# A minibinder against a Synechocystis DUF4352 protein

A phenylalanine on a loop marks one end of the binding site on this DUF4352 domain-containing protein from Synechocystis. From there the site crosses a strand and a short helix to reach loops bearing a tyrosine and glutamates. The binder is a helical miniprotein of 90 residues. All structures and binding effects described here, however plausible, are computed rather than measured.

Target sequence: MTSPISGENQGVIMRVDDIVQDGRRLQLSVNLQNNSAEEVEFLYSFLEVRDQDNNLLSSFADSLPPSLPGDRQVYNGTIELFGPLPDSVRSVSIRLASYPDEKVKLQIDAIPIP

Starting binder: SKADLKRVVRKQLADKTALGRYKKDPRALLAWLRRLRMWHVNYNPYGDPDISRMIVIIEELIEKVEEEPEKVKKYAETIIKALKEFLKTP

Structure prediction before any mutation:
């Protein structure tokens, strides 16, 4: 990787550590880190993964914590694009907002799809 | 595959914090139901009867939560029970 793929808001950081494509399936290895003093809650049913044309893709977040403590520790998980990835997809973006008020909004754009 | 869908469903049911939120918050339950619908539709290219039944249940529950959000706990418990029964199918 030539540079980190990440997004930050209010001391909360989401990073993409690895992108694994197996045929038409895509899995992103991701992590979350909260450098703020306050615990941040996420509901991963609010996760949005979109392609370069803003089409919503079917996605599944796994192993990420529902409550992200303000302990500055790194929490690893995955985002799988569930089902076959359309051939037209060249890049994806991730949007995730905190629960319930969406005060922390994380966004990572232009994640390249090999 | 149906097995991949079941893996995803099992992980959803194991997330007790999220389940608690779905029982209390109609916005959260609707988001979950819409995601469950998308997953079931994406893995039903051959018309599996158990998956098709789940899609009907999910679509009905989306309408009911929109119409009667005060009954969110009832509807969350209904989908949880239906998902558990789906996991028992071959």
């Amino acid at each position: 990787m030539t540079s980190p793929i990440s997004g930050e808001n209010q001391g909360v950081i989401m990073r993409v550590d690895d992108i694994v494509q197996d045929g038409r399936r895509l899995q992103l290895s991701v992590n979350l880190q909260n450098n703020s003093a306050e615990e941040v809650e996420f509901l991963y049913s609010f996760l949005e993964v979109r392609d370069q044309d803003n089409n919503l893709l079917s996605s599944f977040a796994d192993s990420l914590p529902p409550s992200l403590p303000g302990d500055r520790q790194v929490y690893n998980g995955t985002i799988e694009l569930f089902g076959p990835l359309p051939d037209s997809v060249r890049s994806v973006s991730i949007r995730l907002a905190s629960y319930p008020d969406e005060k922390v909004k994380l966004q990572i754009d232009a994640i390249p799809i090999p | 595959s149906k097995a991949d869908l079941k893996r995803v469903v099992r992980k959803q049911l194991a997330d007790k914090t999220a389940l608690g939120r779905y029982k209390k918050d109609p916005r959260a339950l609707l988001a979950w139901l819409r995601r469950l619908r998308m997953w079931h539709v994406n893995y039903n290219p051959y018309g599996d009867p158990d998956i098709s039944r789940m899609i009907v249940i999910i679509e009905e529950l989306i309408e009911k939560v929109e119409e009667e959000p005060e009954k969110v706990k009832k509807y969350a418990e209904t989908i949880i029970k239906a998902l558990k029964e789906f996991l028992k199918t071959p």

Each mutant is made from the template, meaning the best design so far, and compared with it. Substitutions are always in the binder.

## Helix 3 and the residues leading into it

The first mutant combines D25N, R35W and N42H. In the template, loop residue D25 hydrogen-bonds to target Y99. On helix 3, R35 bonds to the target backbone at S45, L47 and S59, and N42 to target S58. This binder is predicted to bind far more weakly than the template. It has no reliable pose, and the loss cannot be assigned to any one substitution.

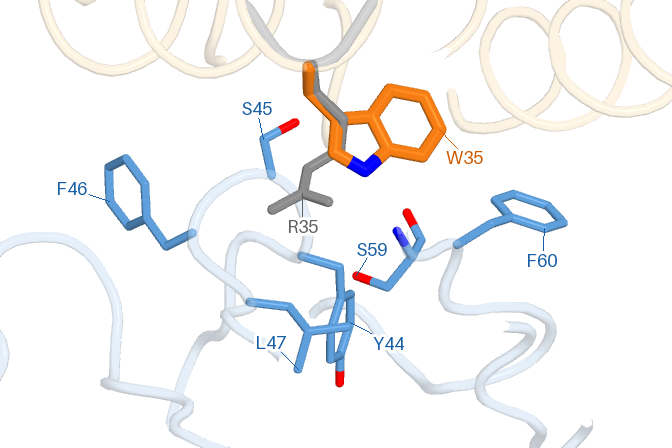
R35W laid onto the earlier pose near target S45, L47 and S59, with the old side chain gray, the new one orange and target residues blue. Dashes in these pictures mark polar contacts in a single prediction; the text counts only contacts that most of the models share.

Next come R21K, R35K and W39F. R21, on helix 2, forms a salt bridge with target E41, R35 holds the target backbone, and W39 lies against target F60 and F82. Predicted verdict: a roughly equivalent binder, so the template stays. The mutant docks differently, with none of the new side chains in lasting contact, so the tie says little about their fit in the original pose.

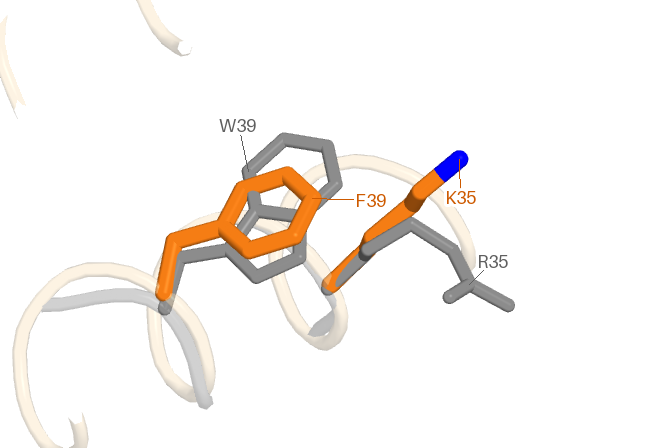
R35K and W39F, with the old binder laid onto the new pose.

R27M replaces a helix 3 arginine that rests on target F46 and pairs with target E102. In the model, this mutant engages the target less strongly than the template does. No dependable pose emerges, but losing the salt bridge is a plausible cause.

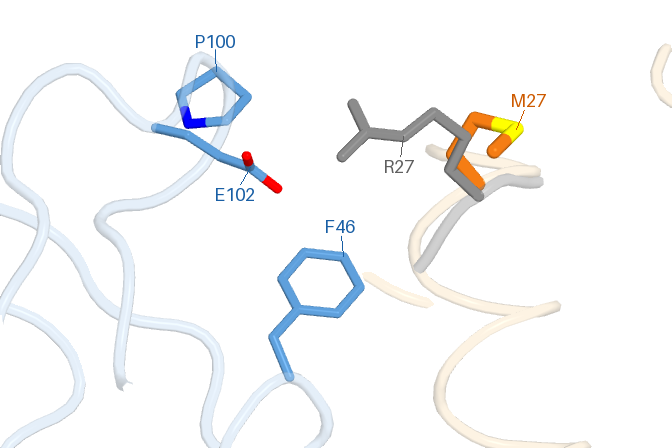
R27M beside target F46, P100 and E102.

D25F, A31H and W32Q are evaluated together. D25 bonds to target Y99, A31 sits against target S45 and F46, and W32 only grazes that serine. Predicted binding is far weaker. The placement is uncertain, so crowding at position 31 and a lost bond at 25 remain guesses.

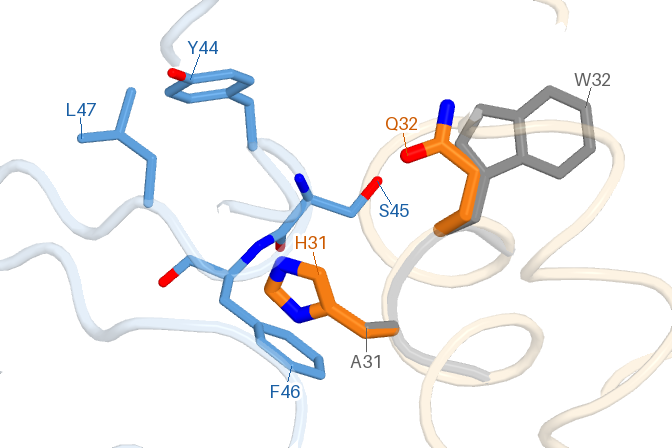
A31H and W32Q laid onto the earlier pose near target S45 and F46.

## Helix 2 and the patch around target E41

R21D reverses the charge of the arginine that pairs with target E41, leans on target Y99 and bonds to the backbone of target F42. Predicted verdict: a greatly impaired binder. There is no trustworthy pose, though repulsion between the aspartate and target E41 is a likely reason.

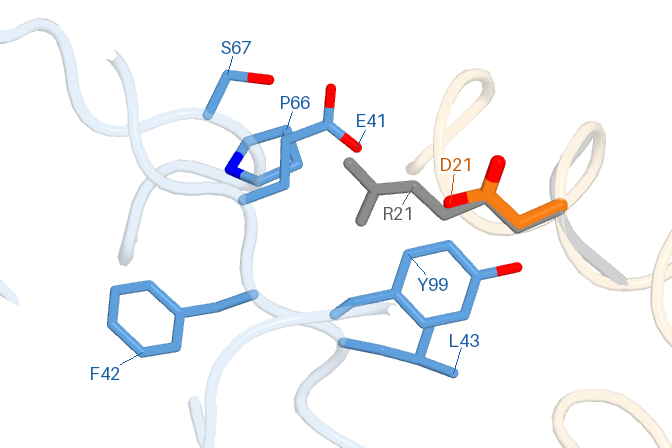
R21D laid onto the earlier pose near target E41, F42 and Y99.

R21H puts a compact ring in place of the same arginine. This mutant is predicted to engage the target far more strongly, and it becomes the template. H21 hydrogen-bonds to target E41 and nestles against target L43 and Y99. Binder Y22 also gains packing with target S45, and binder A28 with target F46. The shorter side chain may let its neighbors settle closer while still giving the glutamate a partner.

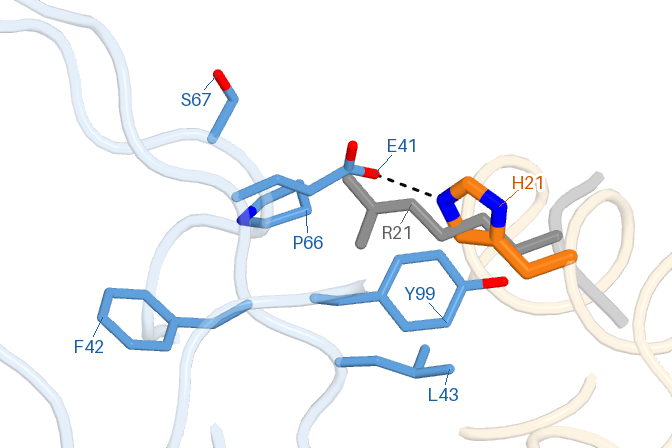
R21H among target E41, L43 and Y99.

H21K exchanges that ring, with its bond to target E41, for a flexible cation. This binder is expected to bind far more weakly. The pose shifts, K21 finds no stable partner, and a salt bridge from binder D4 to target R25 disappears. Positive charge apparently cannot stand in for the ring's fit.

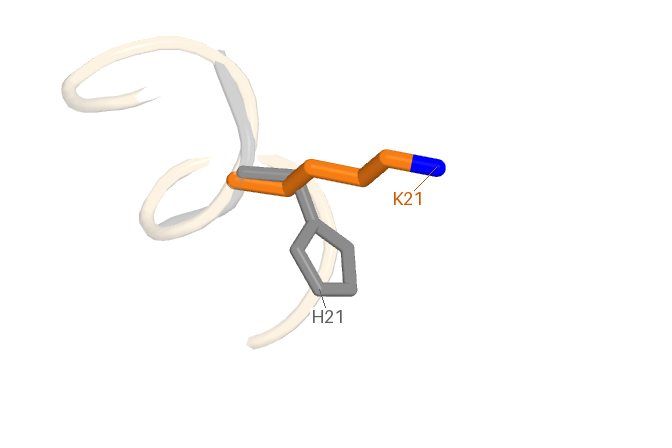
H21K, with the old binder laid onto the new pose.

A18M enlarges a helix 2 alanine that just brushes target L43. Predicted verdict: a greatly impaired binder. M18 reaches target L43 and Y44, but binder A28 leaves target F46, and binder R35 loses its packing with target S45 and its bond to the backbone of target S59. The added bulk may prop helix 3 away from the surface.

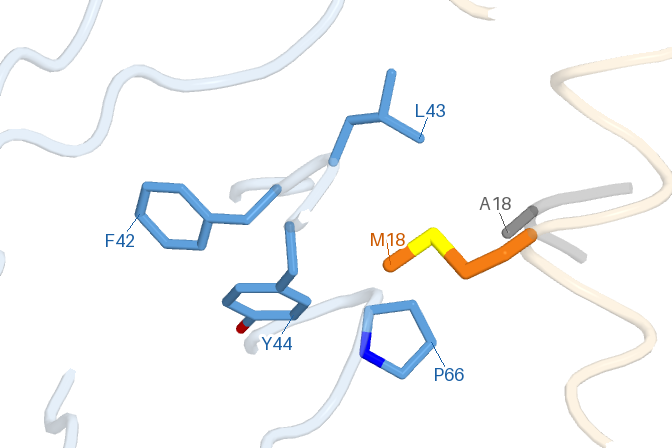
A18M next to target L43 and Y44.

## Helix 3 along the target strand

N42V removes the binder's hydrogen bond to target S58. The mutant is modelled as engaging the target more strongly and is carried forward. V42 only skims target S58, F82 and G83, while binder A28 gains contact with target Y99. A nonpolar group may suit the phenylalanine's surroundings, but such light contacts do not fully explain the gain.

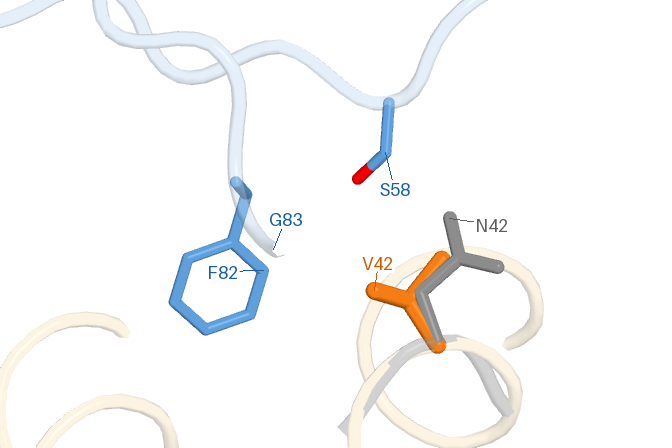
N42V near target S58, F82 and G83.

R35K, W39M and Y43A trim three large side chains. R35 bonds to the target backbone, W39 covers target S59, F60 and F82, and Y43 meets target F82 and G83. This binder is predicted to bind more strongly and becomes the template. K35 keeps backbone bonds to target L47 and S59, while M39, A43 and now binder D4 all touch target F82. Smaller residues may fit around that ring more easily, although no single substitution can be credited.

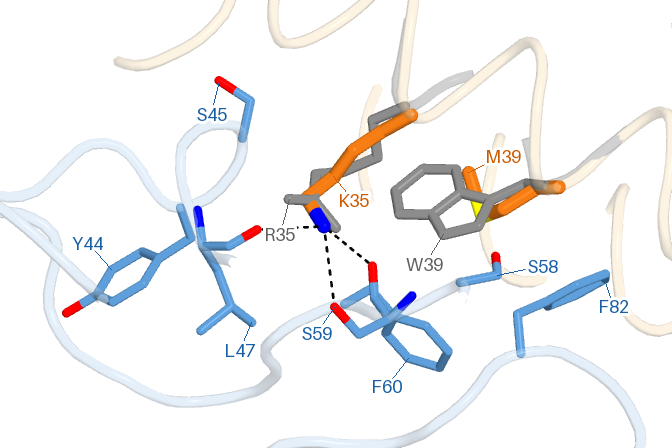
R35K and W39M facing target L47, S59, F60 and F82.

M39S shortens the methionine resting on target F82. Predicted verdict: an approximately equivalent binder, and M39 is kept. S39 contacts target F60 and F82. Binder R7 regains a salt bridge to target E80, as binder D4 loses its own to target R25. Bulk seems dispensable at position 39 in this template.

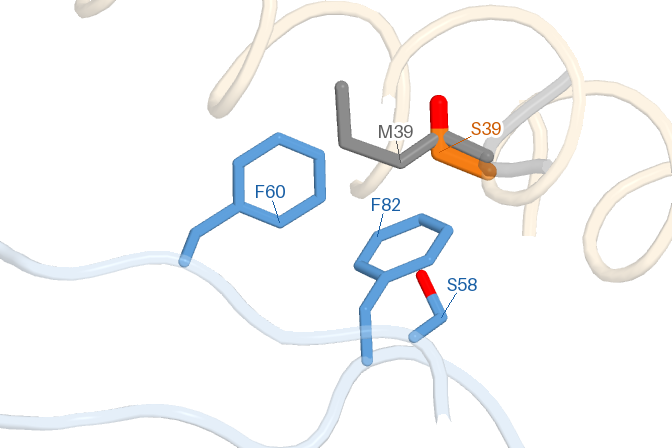
M39S beside target S58, F60 and F82.

K35Y replaces the lysine that bonds to the backbone of target L47 and S59. The mutant is computed to engage the target far less strongly. Y35 lies on target S45 and F60 and keeps the S59 backbone bond, but not the one to L47. Binder Y22, A28 and A31 all lose packing against the target's short helix, suggesting that the ring is too broad for this spot.

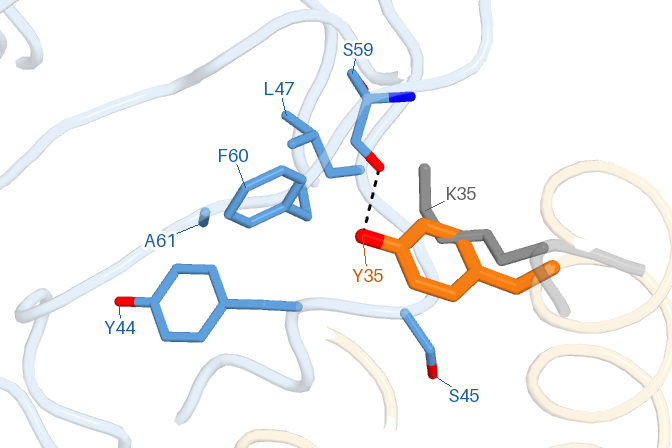
K35Y among target S45, L47, S59 and F60.

## Helix 1 and the wider binding face

D4Q and V8W on helix 1 are combined with W32K. D4 pairs with target R25, V8 sits against target F60 and F82, and W32 scarcely reaches target S45. This binder is predicted to bind far more weakly. It adopts another pose, in which none of the new residues holds a contact. Tryptophan may overfill the valine's space, but its effect is not isolated.

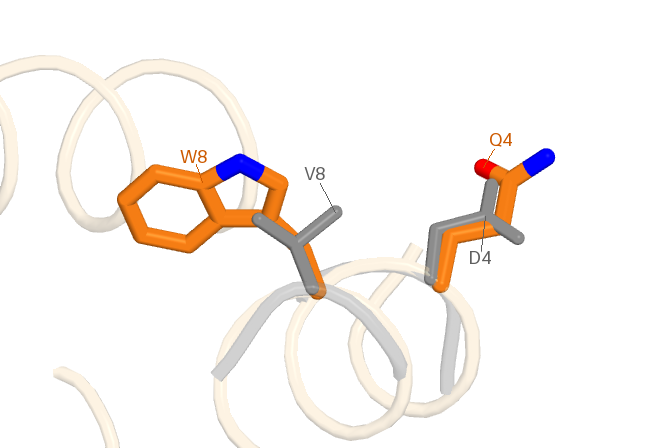
D4Q and V8W, with the old binder laid onto the new pose.

D25L, A31Q and M39L alter the residues facing target Y99, the S45 and F46 pair, and F82, respectively. Predicted verdict: a greatly impaired binder. No convincing pose is found. Since position 39 tolerates serine, suspicion falls more on the lost polar group at 25 or the extra bulk at 31.

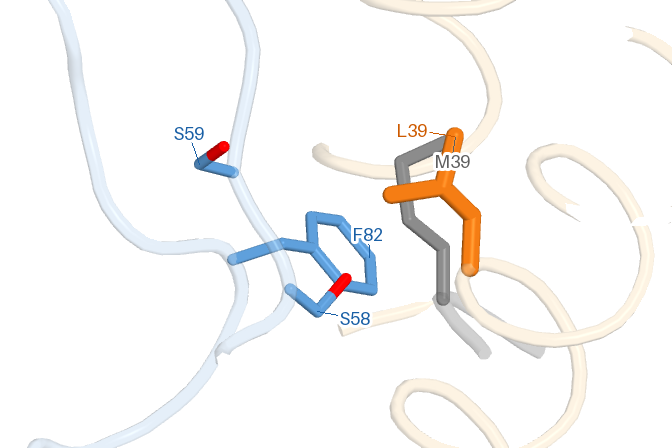
M39L near target S58, S59 and F82.

H21K is now tested on the current template, where the histidine still contacts target E41, L43 and Y99. The mutant is predicted to engage the target far less strongly. Here K21 does form a salt bridge with target E41 and touches Y99, but it misses L43, and binder A28 parts from target F46. Shape again appears to matter more than charge pairing.

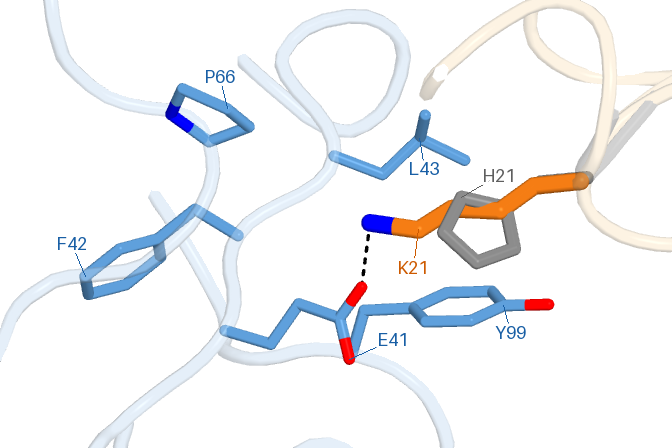
H21K among target E41, L43 and Y99.

K11Y, Y22W and D25N change the binder's salt bridge to target D62, its packing against target L43 and S45, and its bond to target Y99. Computed binding is far weaker. The new residues still hydrogen-bond to target D62, S45 and Y99, so the contacts explain little of so large a drop. The lost salt bridge and reduced packing on target S45 may contribute.

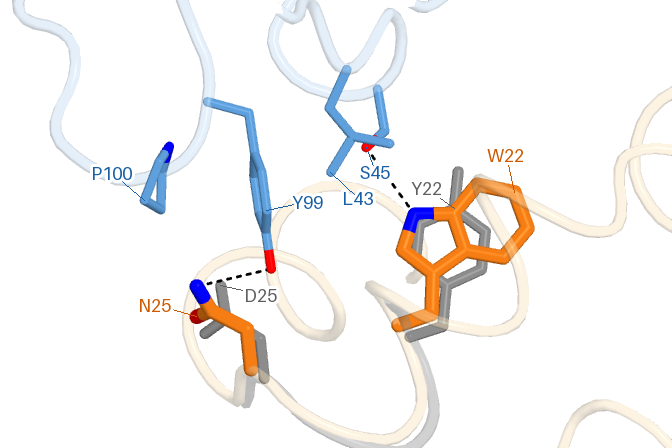
Y22W and D25N beside target L43, S45 and Y99.

H21R returns arginine to the spot facing target E41, together with H40F and K74E at positions with no persistent target contact. Predicted verdict: an impaired binder. R21 pairs with target E41 and lies against target L43 and Y99, while F40 and E74 stay out of contact. Binder A28 again loses target F46. The earlier R21H result points to the arginine, though the other substitutions may share responsibility.

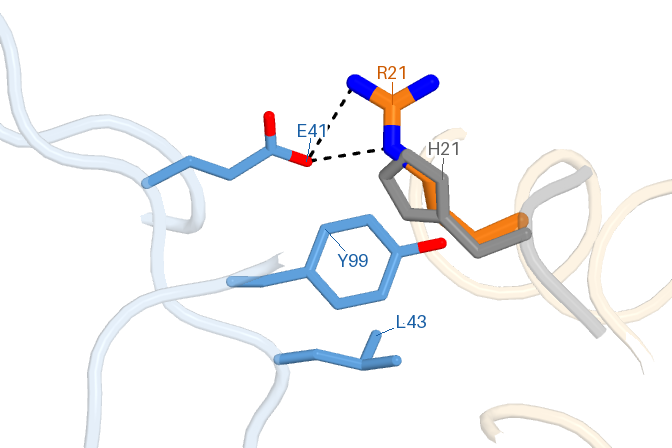
H21R among target E41, L43 and Y99.

## The whole interface

The best design carries R21H, R35K, W39M, N42V and Y43A. It is predicted to bind far more strongly than the starting binder, and its interface is modelled with confidence.

Final binder: SKADLKRVVRKQLADKTALGHYKKDPRALLAWLRKLRMMHVVANPYGDPDISRMIVIIEELIEKVEEEPEKVKKYAETIIKALKEFLKTP

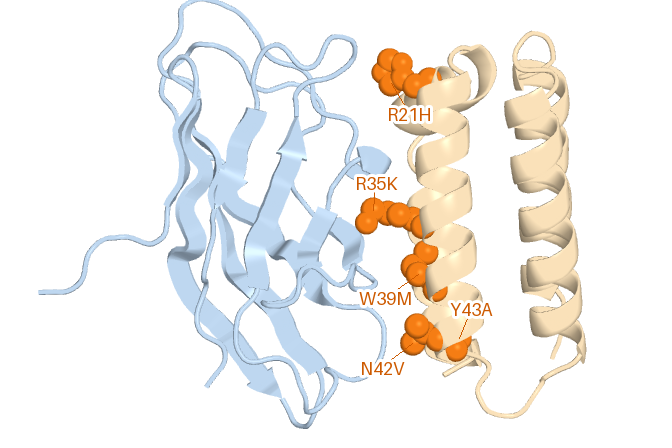
The final complex, with the target pale blue, the binder pale orange and side chains that differ from the start as orange spheres.

Around target E41, L43 and Y99, the predictions favor histidine at binder position 21, where it supplies both a hydrogen bond and compact packing. Arginine, lysine and aspartate are poorer choices. Nearby, they favor keeping binder R27 opposite target E102. Binder Y22 and D25 also appear worth keeping for their bonds to target S45 and Y99, though that evidence comes only from combined substitutions.

Against the target's short helix, the models favor a close approach: alanines at binder positions 18, 28 and 31, and a slender hydrogen-bond donor such as lysine at 35. Several weaker mutants lose the contact between binder A28 and target F46, which makes it a useful sign of fit.

Around target F60 and F82, the preferred design uses modest nonpolar residues, L5, V8, M39, V42 and A43, with serine also tolerated at 39. Binder D4 and K11 flank this patch with salt bridges to target R25 and D62. Above all, the predictions argue against bulk at position 18 or a broad ring at 35, where new local contacts come at the expense of packing elsewhere.